Reshaping a nanobody interface against a CARD domain-containing protein

The target was a CARD domain-containing protein from Hyloidea: MGNKARGELKGFRLQLVERCSEPLIKGLIDELIDEKILSDAEMETIIQGNALRADKCRLLIDIVIGKGDKSCNKLLQKIREKDPALSEDLGITDNPKNNNNSTLDLIGSSEPQSFFMA

The starting binder was a 125-residue nanobody: QVQLVESGGGLVQAGGSLRLACIASGRTSGVKVMAWFRQAPGKEREFVAAIVLETDGTYYGESVKGRFTISRDNAKNTVYLQMNRLKPEDTAVYFCAAGSDIVAILRGADAYIFWGQGTQVTVSS

Predicted complex (target, then binder):
């Protein structure tokens, strides 16, 4: 699986900590619990143990980095889904040069299900 | 398996500074977080600061935020605690601790596996 997403998330960490809103952090935590990446105990620790938004964001990112590349990729995916404007501003993309091509190539033949079910 | 040795403690007047070091040796490959705790006589161990080795993310207890800085060298075997604007209430034995799980940062002393012997810091008024 490599370390691509882990390295990317580490690279975005400073700007994410600066820019992530409280609603985004809460939404990301909810998504990662649904994905079984975070536990309820970890969620309580992040939210209840930190008064400042920036500290919540730091710990969320650091916990996910510690869980491995697949977890990092999922977090990046959820950031793109929940805050496309922030993702665009920071350059958080699936693949900087092939994001649109990858989607078009695959979806061009079988597009309707994923959009319909979203 | 992991041995932690603190140094740099001593006597200092209020307002002064000290720099503590913690040298880790042994099988350090599983260590993901290193932290400083302190314990004053008659009190429970108090979290001071932690650093996540992969990201260099730093975390501080409320009573030291803005005055203390945790850092490490590139070798990842030594962690430092720079203590500025010291107050008499900072007087304590300072312990270095290491953990294998980043969640240890928020779970307190019981979540850390390896501990140093401690170094005394005394701040006179």
């Amino acid at each position: 699986m490599g370390n691509k997403a882990r390295g990317e998330l580490k690279g975005f960490r400073l700007q994410l900590v600066e820019r992530c809103s409280e609603p985004l952090i809460k939404g990301l935590i909810d998504e990662l619990i649904d994905e079984k990446i975070l536990s309820d105990a970890e969620m309580e620790t992040i939210i209840q143990g930190n008064a400042l938004r920036a500290d919540k964001c730091r710990l969320l990112i650091d916990i996910v980095i510690g869980k491995g590349d697949k977890s990092c990729n999922k977090l990046l995916q959820k950031i793109r889904e929940k805050d496309p404007a922030l993702s665009e501003d920071l350059g958080i993309t699936d693949n900087p040069k092939n994001n649109n091509n990858s989607t078009l190539d695959l979806i061009g033949s079988s597009e309707p299900q994923s959009f319909f079910m979203a | 398996q992991v041995q932690l040795v603190e140094s740099g403690g001593g006597l200092v007047q209020a307002g002064g500074s000290l720099r503590l070091a913690c040298i880790a040796s042994g099988r350090t490959s599983g260590v993901k977080v290193m932290a400083w705790f302190r314990q004053a006589p008659g009190k429970e161990r108090e979290f001071v600061a932690a650093i996540v080795l992969e990201t260099d993310g730093t975390y501080y207890g409320e009573s030291v935020k803005g005055r203390f800085t945790i850092s490490r060298d590139n070798a990842k075997n030594t962690v430092y605690l720079q203590m500025n604007r010291l107050k008499p209430e900072d007087t304590a034995v300072y312990f270095c601790a290491a953990g294998s799980d980043i969640v240890a940062i928020l779970r307190g002393a019981d979540a850390y596996i390896f501990w140093g012997q401690g170094t005394q810091v005394t701040v006179s008024s």

The site was largely helical. On the target, Thr45, Leu59, Ile63 and Ile65 offered nonpolar surface among the acidic Glu42, Glu44, Asp55 and Asp62 and the basic Arg6, Lys10, Arg13 and Arg58. The binder met it chiefly through CDR2 (Val52, Glu54, Thr55, Tyr59) and CDR3 (Ile102, Val103, Leu106), numbered sequentially rather than by an antibody scheme.

All structures here were computed, and outcomes reflect predicted interface scores, not measured affinities. Each round modified the best design so far, the incumbent, and was compared with it.

Round 1 changed the binder's Arg107 to Leu, which was expected to reduce affinity. This CDR3 arginine had only grazed the target's Ala41, yet the variant could not be placed with confidence. So light a contact did not explain the result, although a positive charge may have suited this acidic part of the target.

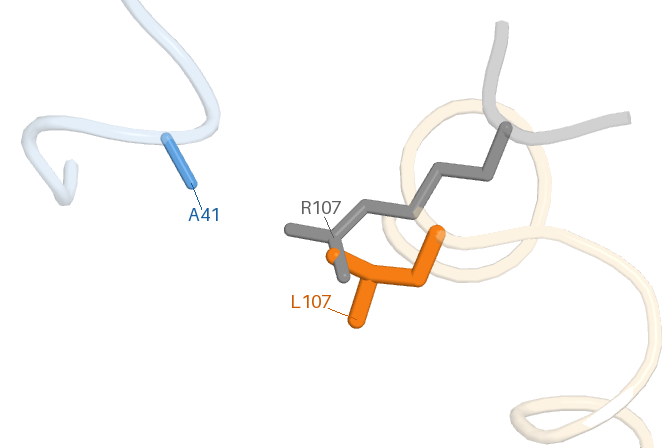
Arg107 to Leu near the target's Ala41, with the old side chain gray, the new one orange and target residues blue. In every panel, a dashed line is a polar contact in that particular model; the discussion ignores those that don't recur across predictions.

Round 2 combined Tyr59 to Met with Leu106 to Met and gave a poorer predicted binder. The binder's Tyr59 had lain against the target's Arg58 and Leu59, hydrogen bonding to their backbone and to Asp62. Its Leu106 had rested on the target's Thr45 and Leu59. Methionine offered neither ring nor hydroxyl, but with no reliable pose the two substitutions could not be judged separately.

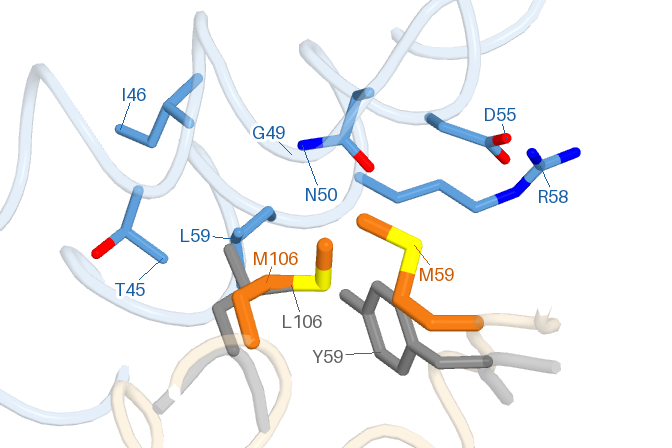
Tyr59 to Met and Leu106 to Met near the target's Thr45, Arg58 and Leu59.

Round 3 paired Glu54 to Lys with Tyr59 to Phe, and predicted binding was reduced. The binder's Glu54 had formed salt bridges with the target's Arg6 and Lys10, so lysine would have brought like charges together. That was a plausible cause, though the tyrosine hydroxyl was removed too and the binding geometry was uncertain.

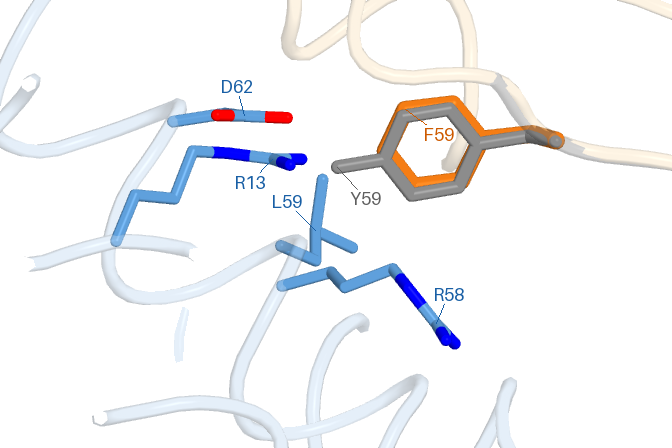
Tyr59 to Phe, laid onto the earlier pose, near the target's Arg58, Leu59 and Asp62.

In round 4, Thr55 to Glu was inferior by the score. The binder's threonine had fitted against the target's Arg13, Asp62 and Ile65 and hydrogen bonded to Asp62. No trustworthy pose emerged, but glutamate was presumably too long for this spot and may also have been repelled by the aspartate.

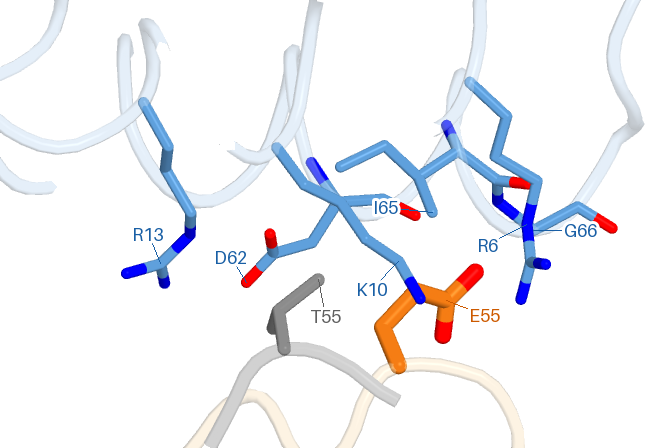
Thr55 to Glu near the target's Arg13, Asp62 and Ile65.

Round 5 introduced Gly57 to Gln and Leu106 to Ile, together expected to reduce affinity. The binder's Gly57 had just brushed the target's Arg13 and Asp62, where a side chain might not fit. Isoleucine moved a branch closer to the CDR3 backbone, which could have disturbed packing on the target's Thr45 and Leu59. The complex was too uncertain to tell which mattered.

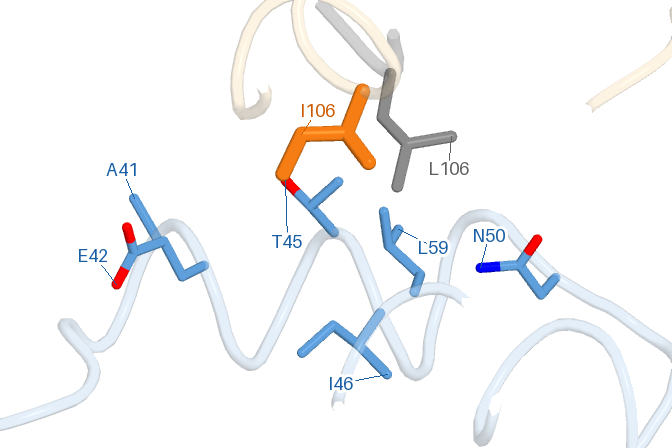
Leu106 to Ile, laid onto the earlier pose, near the target's Thr45 and Leu59.

Round 6 made Tyr59 to Gln and Val103 to Ile, yielding a poorer predicted binder. Glutamine could still hydrogen bond but had no flat ring to lay against the target's Arg58 and Leu59, while isoleucine added bulk where the binder's Val103 met the target's Glu42. Either could have contributed, and the variant had no dependable placement. The starting design remained the incumbent.

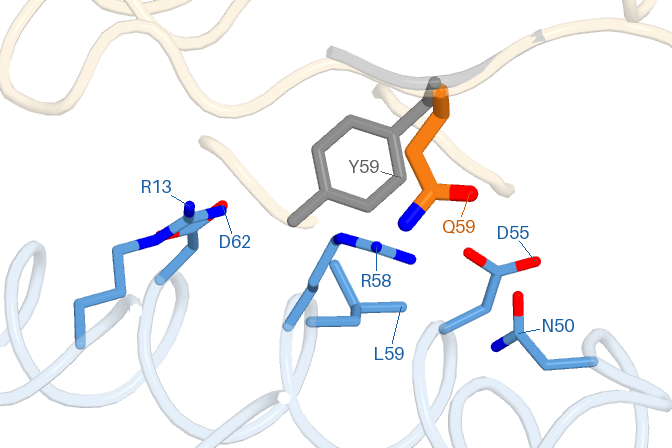
Tyr59 to Gln, laid onto the earlier pose, near the target's Arg58, Leu59 and Asp62.

Round 7 changed Tyr112 to Asn, and predicted binding was greatly improved. Neither residue at this CDR3 position touched the target consistently. Elsewhere, the binder's Ile102 traded the target's Asp62 for Leu59, and its Val103 gained the target's Thr45. The binder's Tyr59 left the target's Arg58, and its framework Lys65 lost a salt bridge to the target's Asp55.

The effect therefore appeared indirect, perhaps a resettling of CDR3 that brought its aliphatic side chains onto more suitable surface. Asn112 was carried forward.

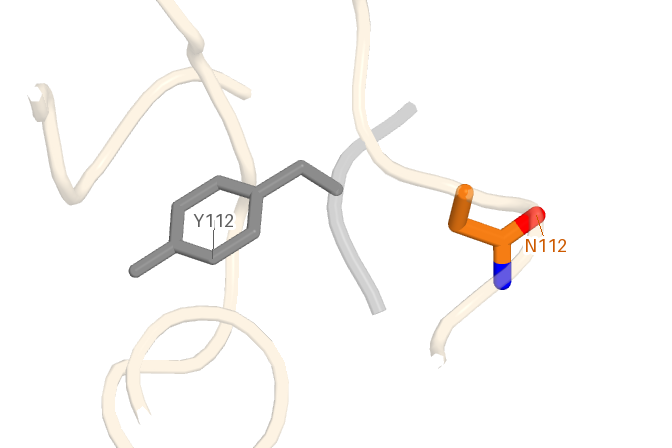
Tyr112 to Asn, with the old binder laid onto the new pose and no target residue close enough to draw.

Round 8 combined Lys32 to Tyr with Tyr59 to Phe and was superior by the score. In the binder's CDR1, Lys32 had hydrogen bonded to the backbone of the target's Gly66. Tyrosine kept that bond, added one to the backbone of Asp62, and lay over Ile65 and Gly66.

The binder's Phe59 gave up the hydrogen bond to the target's Asp62 but covered both Arg58 and Leu59. Credit could not be divided, though the hydroxyl at binder position 59 was evidently dispensable here. Both substitutions entered the incumbent.

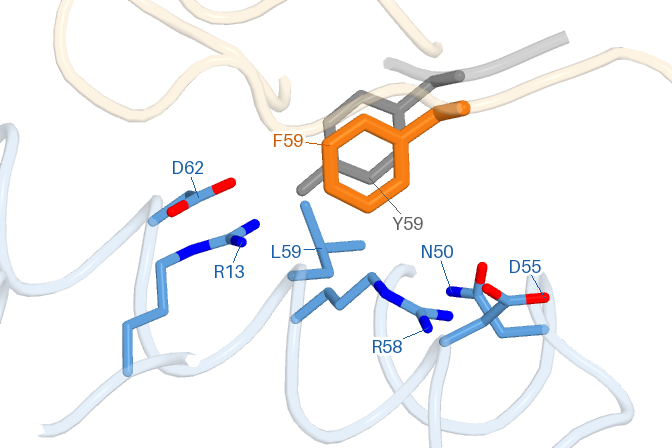
Tyr59 to Phe near the target's Arg58, Leu59 and Asp62.

Round 9 brought Leu106 to Met and Ile113 to Thr, a pair expected to enhance affinity. The binder's Met106 touched the target's Thr45 and Leu59, as leucine had, and its Phe59 now also reached the target's Asp62. Binder position 113 made no lasting contact before or after. Methionine's flexibility may have eased the fit, or threonine may have acted through the loop. Both were kept.

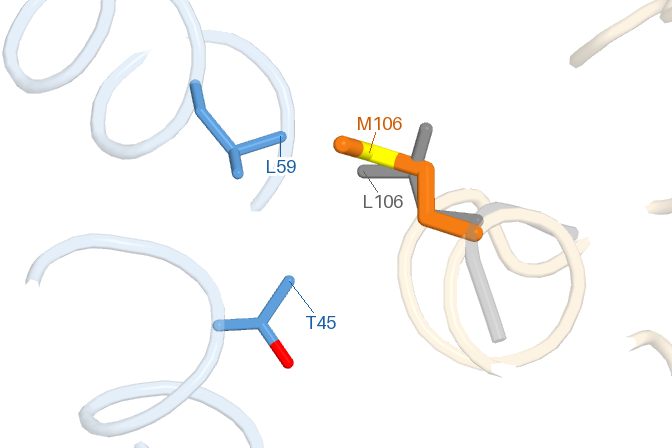
Leu106 to Met against the target's Thr45 and Leu59.

In round 10, Met106 to Tyr produced a much poorer predicted binder. Tyrosine still met the target's Thr45 and Leu59, but the binder's Phe59 lost touch with the target's Asp62. A broad, rigid ring probably fitted this patch less well than an aliphatic chain, even with the same partners.

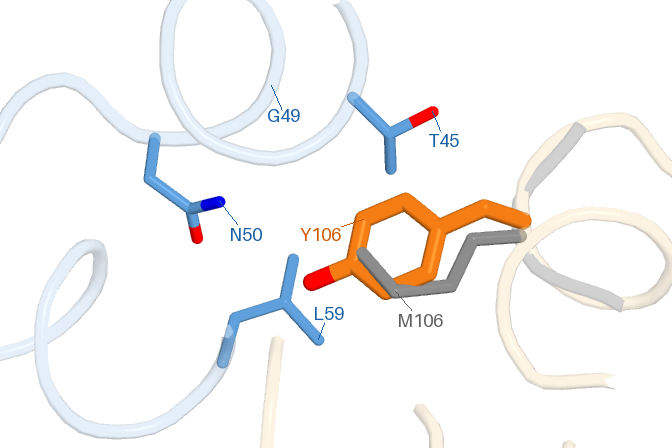
Met106 to Tyr near the target's Thr45, Gly49, Asn50 and Leu59.

Round 11 coupled Phe59 to Tyr with Met106 to Thr, and predicted binding was reduced. The restored tyrosine hydrogen bonded to the target's Asp62 and the backbone of Arg58, but packed only on Leu59. Threonine scarcely reached the target's Thr45, and the binder's Glu54 lost its salt bridge to the target's Lys10. The added hydrogen bonds apparently did not repay these losses, although neither substitution was isolated.

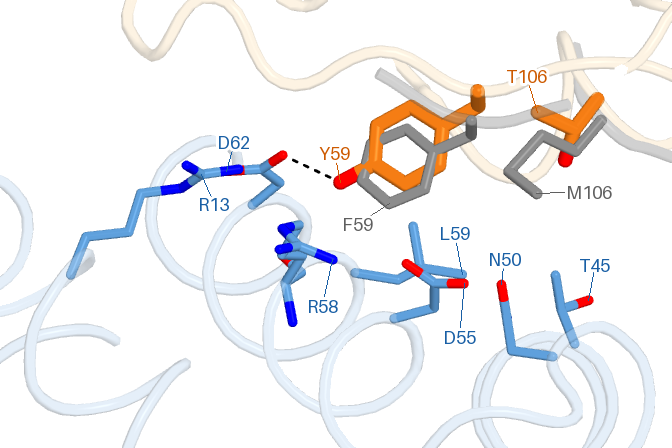
Phe59 to Tyr and Met106 to Thr near the target's Thr45, Arg58, Leu59 and Asp62.

Round 12 returned Tyr32 to Lys, leaving predicted binding essentially unchanged. Lysine merely skimmed the target's Gly66, and the binder shifted. Its Val52 and Phe59 left the target's Asp62, and its Ile102 left the target's Ile63. In exchange, the binder's Lys65 paired with the target's Asp55, and its Arg107 hydrogen bonded to the backbone of the target's Ala41.

The tyrosine's contacts thus seemed replaceable, which cautioned against crediting them with the gain in round 8. The incumbent retained Tyr32.

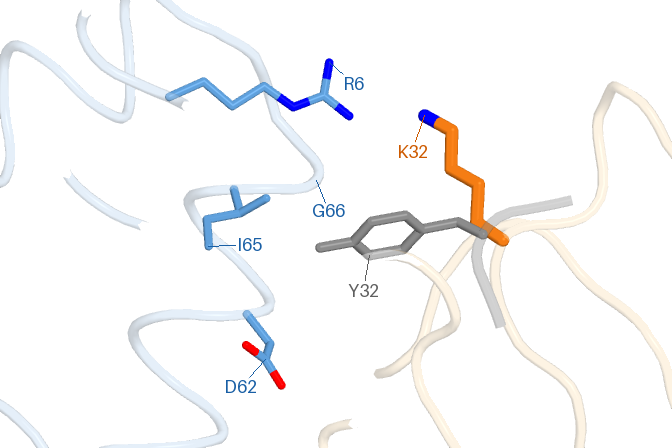
Tyr32 to Lys near the target's Asp62, Ile65 and Gly66.

Round 13 joined Tyr32 to Ile with Glu54 to Thr and was inferior by the score. Isoleucine hardly touched the target's Gly66, and threonine replaced the salt bridges to Arg6 and Lys10 with a backbone hydrogen bond to Lys10. The pose moved, bringing the binder's Ala24 and Thr28 against the target's Phe115 while loosening its hold on the target's Leu59 and Asp62. Given round 12, the missing acid was the likelier cause, though this was not tested alone.

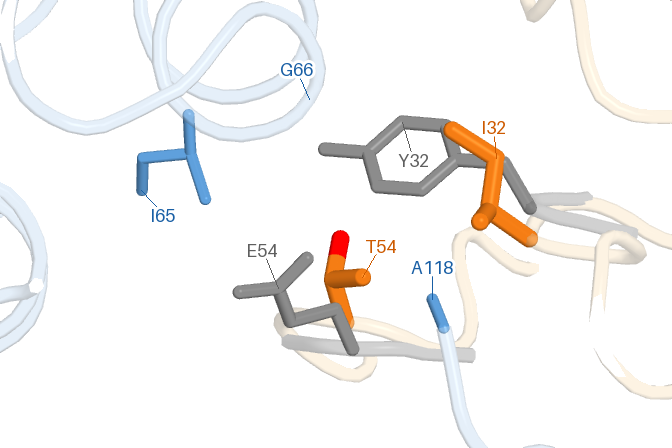
Tyr32 to Ile and Glu54 to Thr, with the old binder laid onto the new pose, near the target's Ile65, Gly66 and Ala118.

Round 14 made Tyr32 to Arg and Gly57 to Lys, which were expected to reduce affinity sharply. No convincing pose was found. Because binder position 32 had tolerated a positive charge, suspicion fell more on Lys57, which would have placed a long, basic side chain near the target's Arg13.

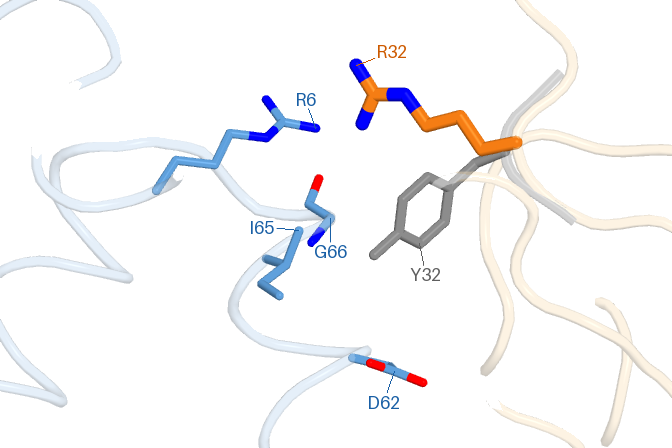
Tyr32 to Arg, laid onto the earlier pose, near the target's Arg6, Asp62, Ile65 and Gly66.

In round 15, Val103 to Tyr was far inferior by the score. The ring kept valine's contacts with the target's Glu42, Thr45 and Ile63 and added Ala41, while the binder's Lys65 regained its salt bridge to the target's Asp55. However, the binder's Tyr32 and Arg107 lost hydrogen bonds to the target's Gly66 backbone and Thr45, respectively. The extra bulk may have pushed neighboring parts of the interface out of register.

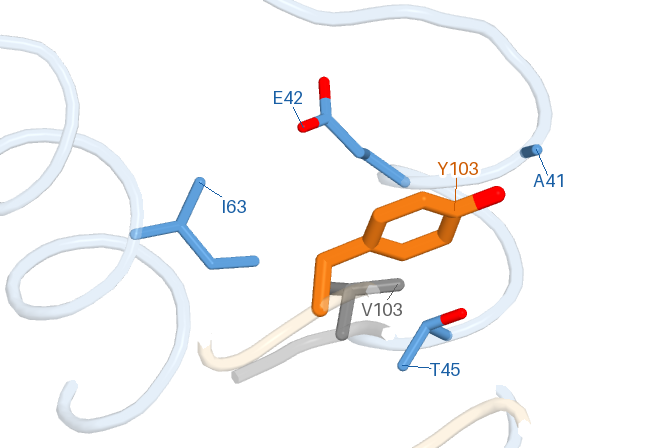
Val103 to Tyr against the target's Ala41, Glu42, Thr45 and Ile63.

Round 16 changed Thr55 to Gln, and predicted binding was greatly reduced. The binder's threonine had nestled against the target's Arg13 and Asp62, hydrogen bonding to the latter, whereas the variant could not be reliably positioned. Since glutamine is neutral, this result and round 4 together pointed to a need for a short hydroxyl-bearing side chain, beyond simply avoiding negative charge.

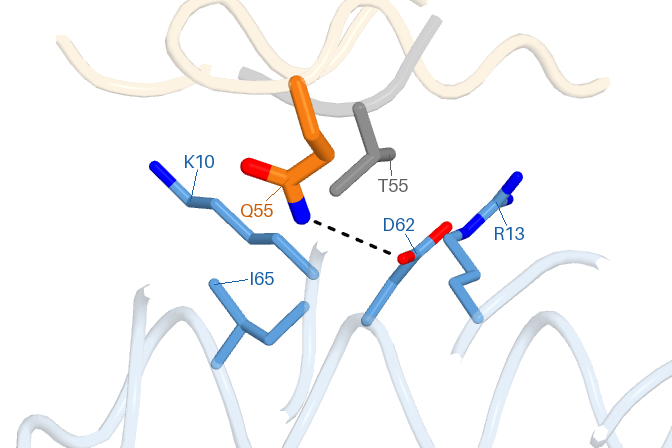
Thr55 to Gln near the target's Lys10, Arg13, Asp62 and Ile65.

In round 17, Val52 to Ile gave a markedly poorer predicted binder. Both residues rested on the target's Asp62, but the binder's Tyr32 lost its packing on the target's Ile65 and its hydrogen bonds to the backbone of Asp62 and Gly66. One extra carbon may have crowded the area. Those lost contacts were an incomplete explanation, since round 12 had shed them without penalty.

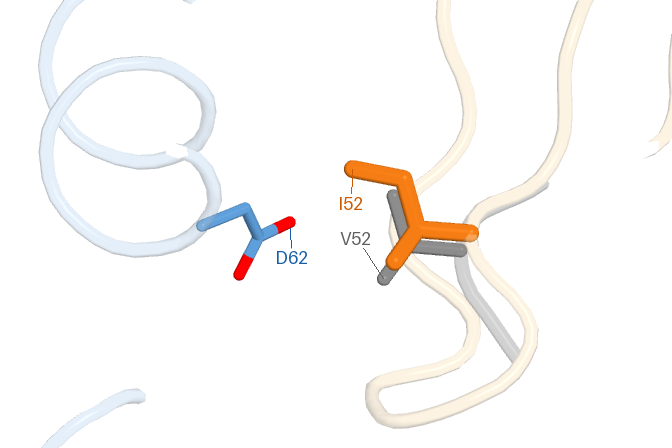
Val52 to Ile beside the target's Asp62.

Round 18 combined Gly57 to Asp with Arg107 to Leu and was expected to reduce affinity greatly. In the incumbent, the binder's Arg107 formed a salt bridge with the target's Glu44 and a hydrogen bond with Thr45, neither of which a leucine side chain could make. Aspartate would have added negative charge near the target's Asp62. Both were plausible liabilities, and the variant's pose was unresolved.

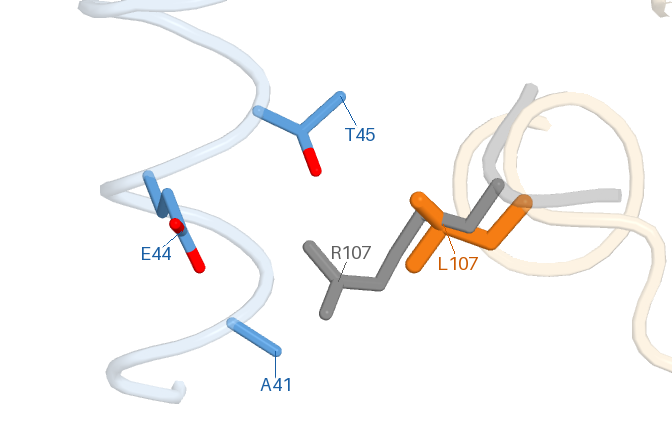
Arg107 to Leu, laid onto the earlier pose, near the target's Ala41, Glu44 and Thr45.

The best design overall was the incumbent from round 9, carrying Lys32 to Tyr, Tyr59 to Phe, Leu106 to Met, Tyr112 to Asn and Ile113 to Thr. It was a far better predicted binder than the start, with a confidently modelled interface, although its Asp101 lay close to the like-charged Glu42 of the target.

Its sequence was: QVQLVESGGGLVQAGGSLRLACIASGRTSGVYVMAWFRQAPGKEREFVAAIVLETDGTFYGESVKGRFTISRDNAKNTVYLQMNRLKPEDTAVYFCAAGSDIVAIMRGADANTFWGQGTQVTVSS

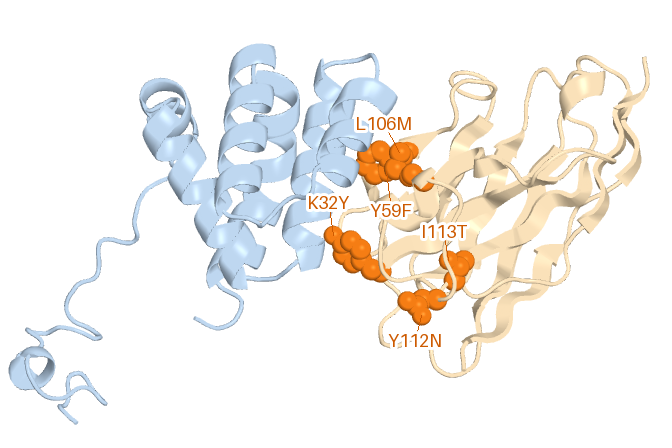
The final complex, with the target pale blue, the binder pale orange and side chains that differ from the start as orange spheres.

The predictions favored a binder that covered the target's Thr45, Leu59 and Ile63 with modest nonpolar side chains: Ile102, Val103, and methionine or leucine at 106. Around the target's Asp62, they favored the binder's compact Val52 and hydrogen-bonding Thr55, with Phe59 lying across the target's Arg58 and Leu59. Complementary charges flanked this center, with the binder's Glu54 facing the target's Arg6 and Lys10 and its Arg107 facing the target's Glu44. Binder position 32 accepted tyrosine or lysine, and Asn112 was strongly preferred to tyrosine despite making no steady contact.

The predictions disfavored tyrosine at binder positions 103 and 106, longer side chains at 52 and 55, and leucine in place of Arg107. Variants that replaced the binder's Glu54 or Gly57, or removed the ring at 59, also scored lower, though always alongside another substitution. In these models, the target favored close fit and matched charge over added bulk.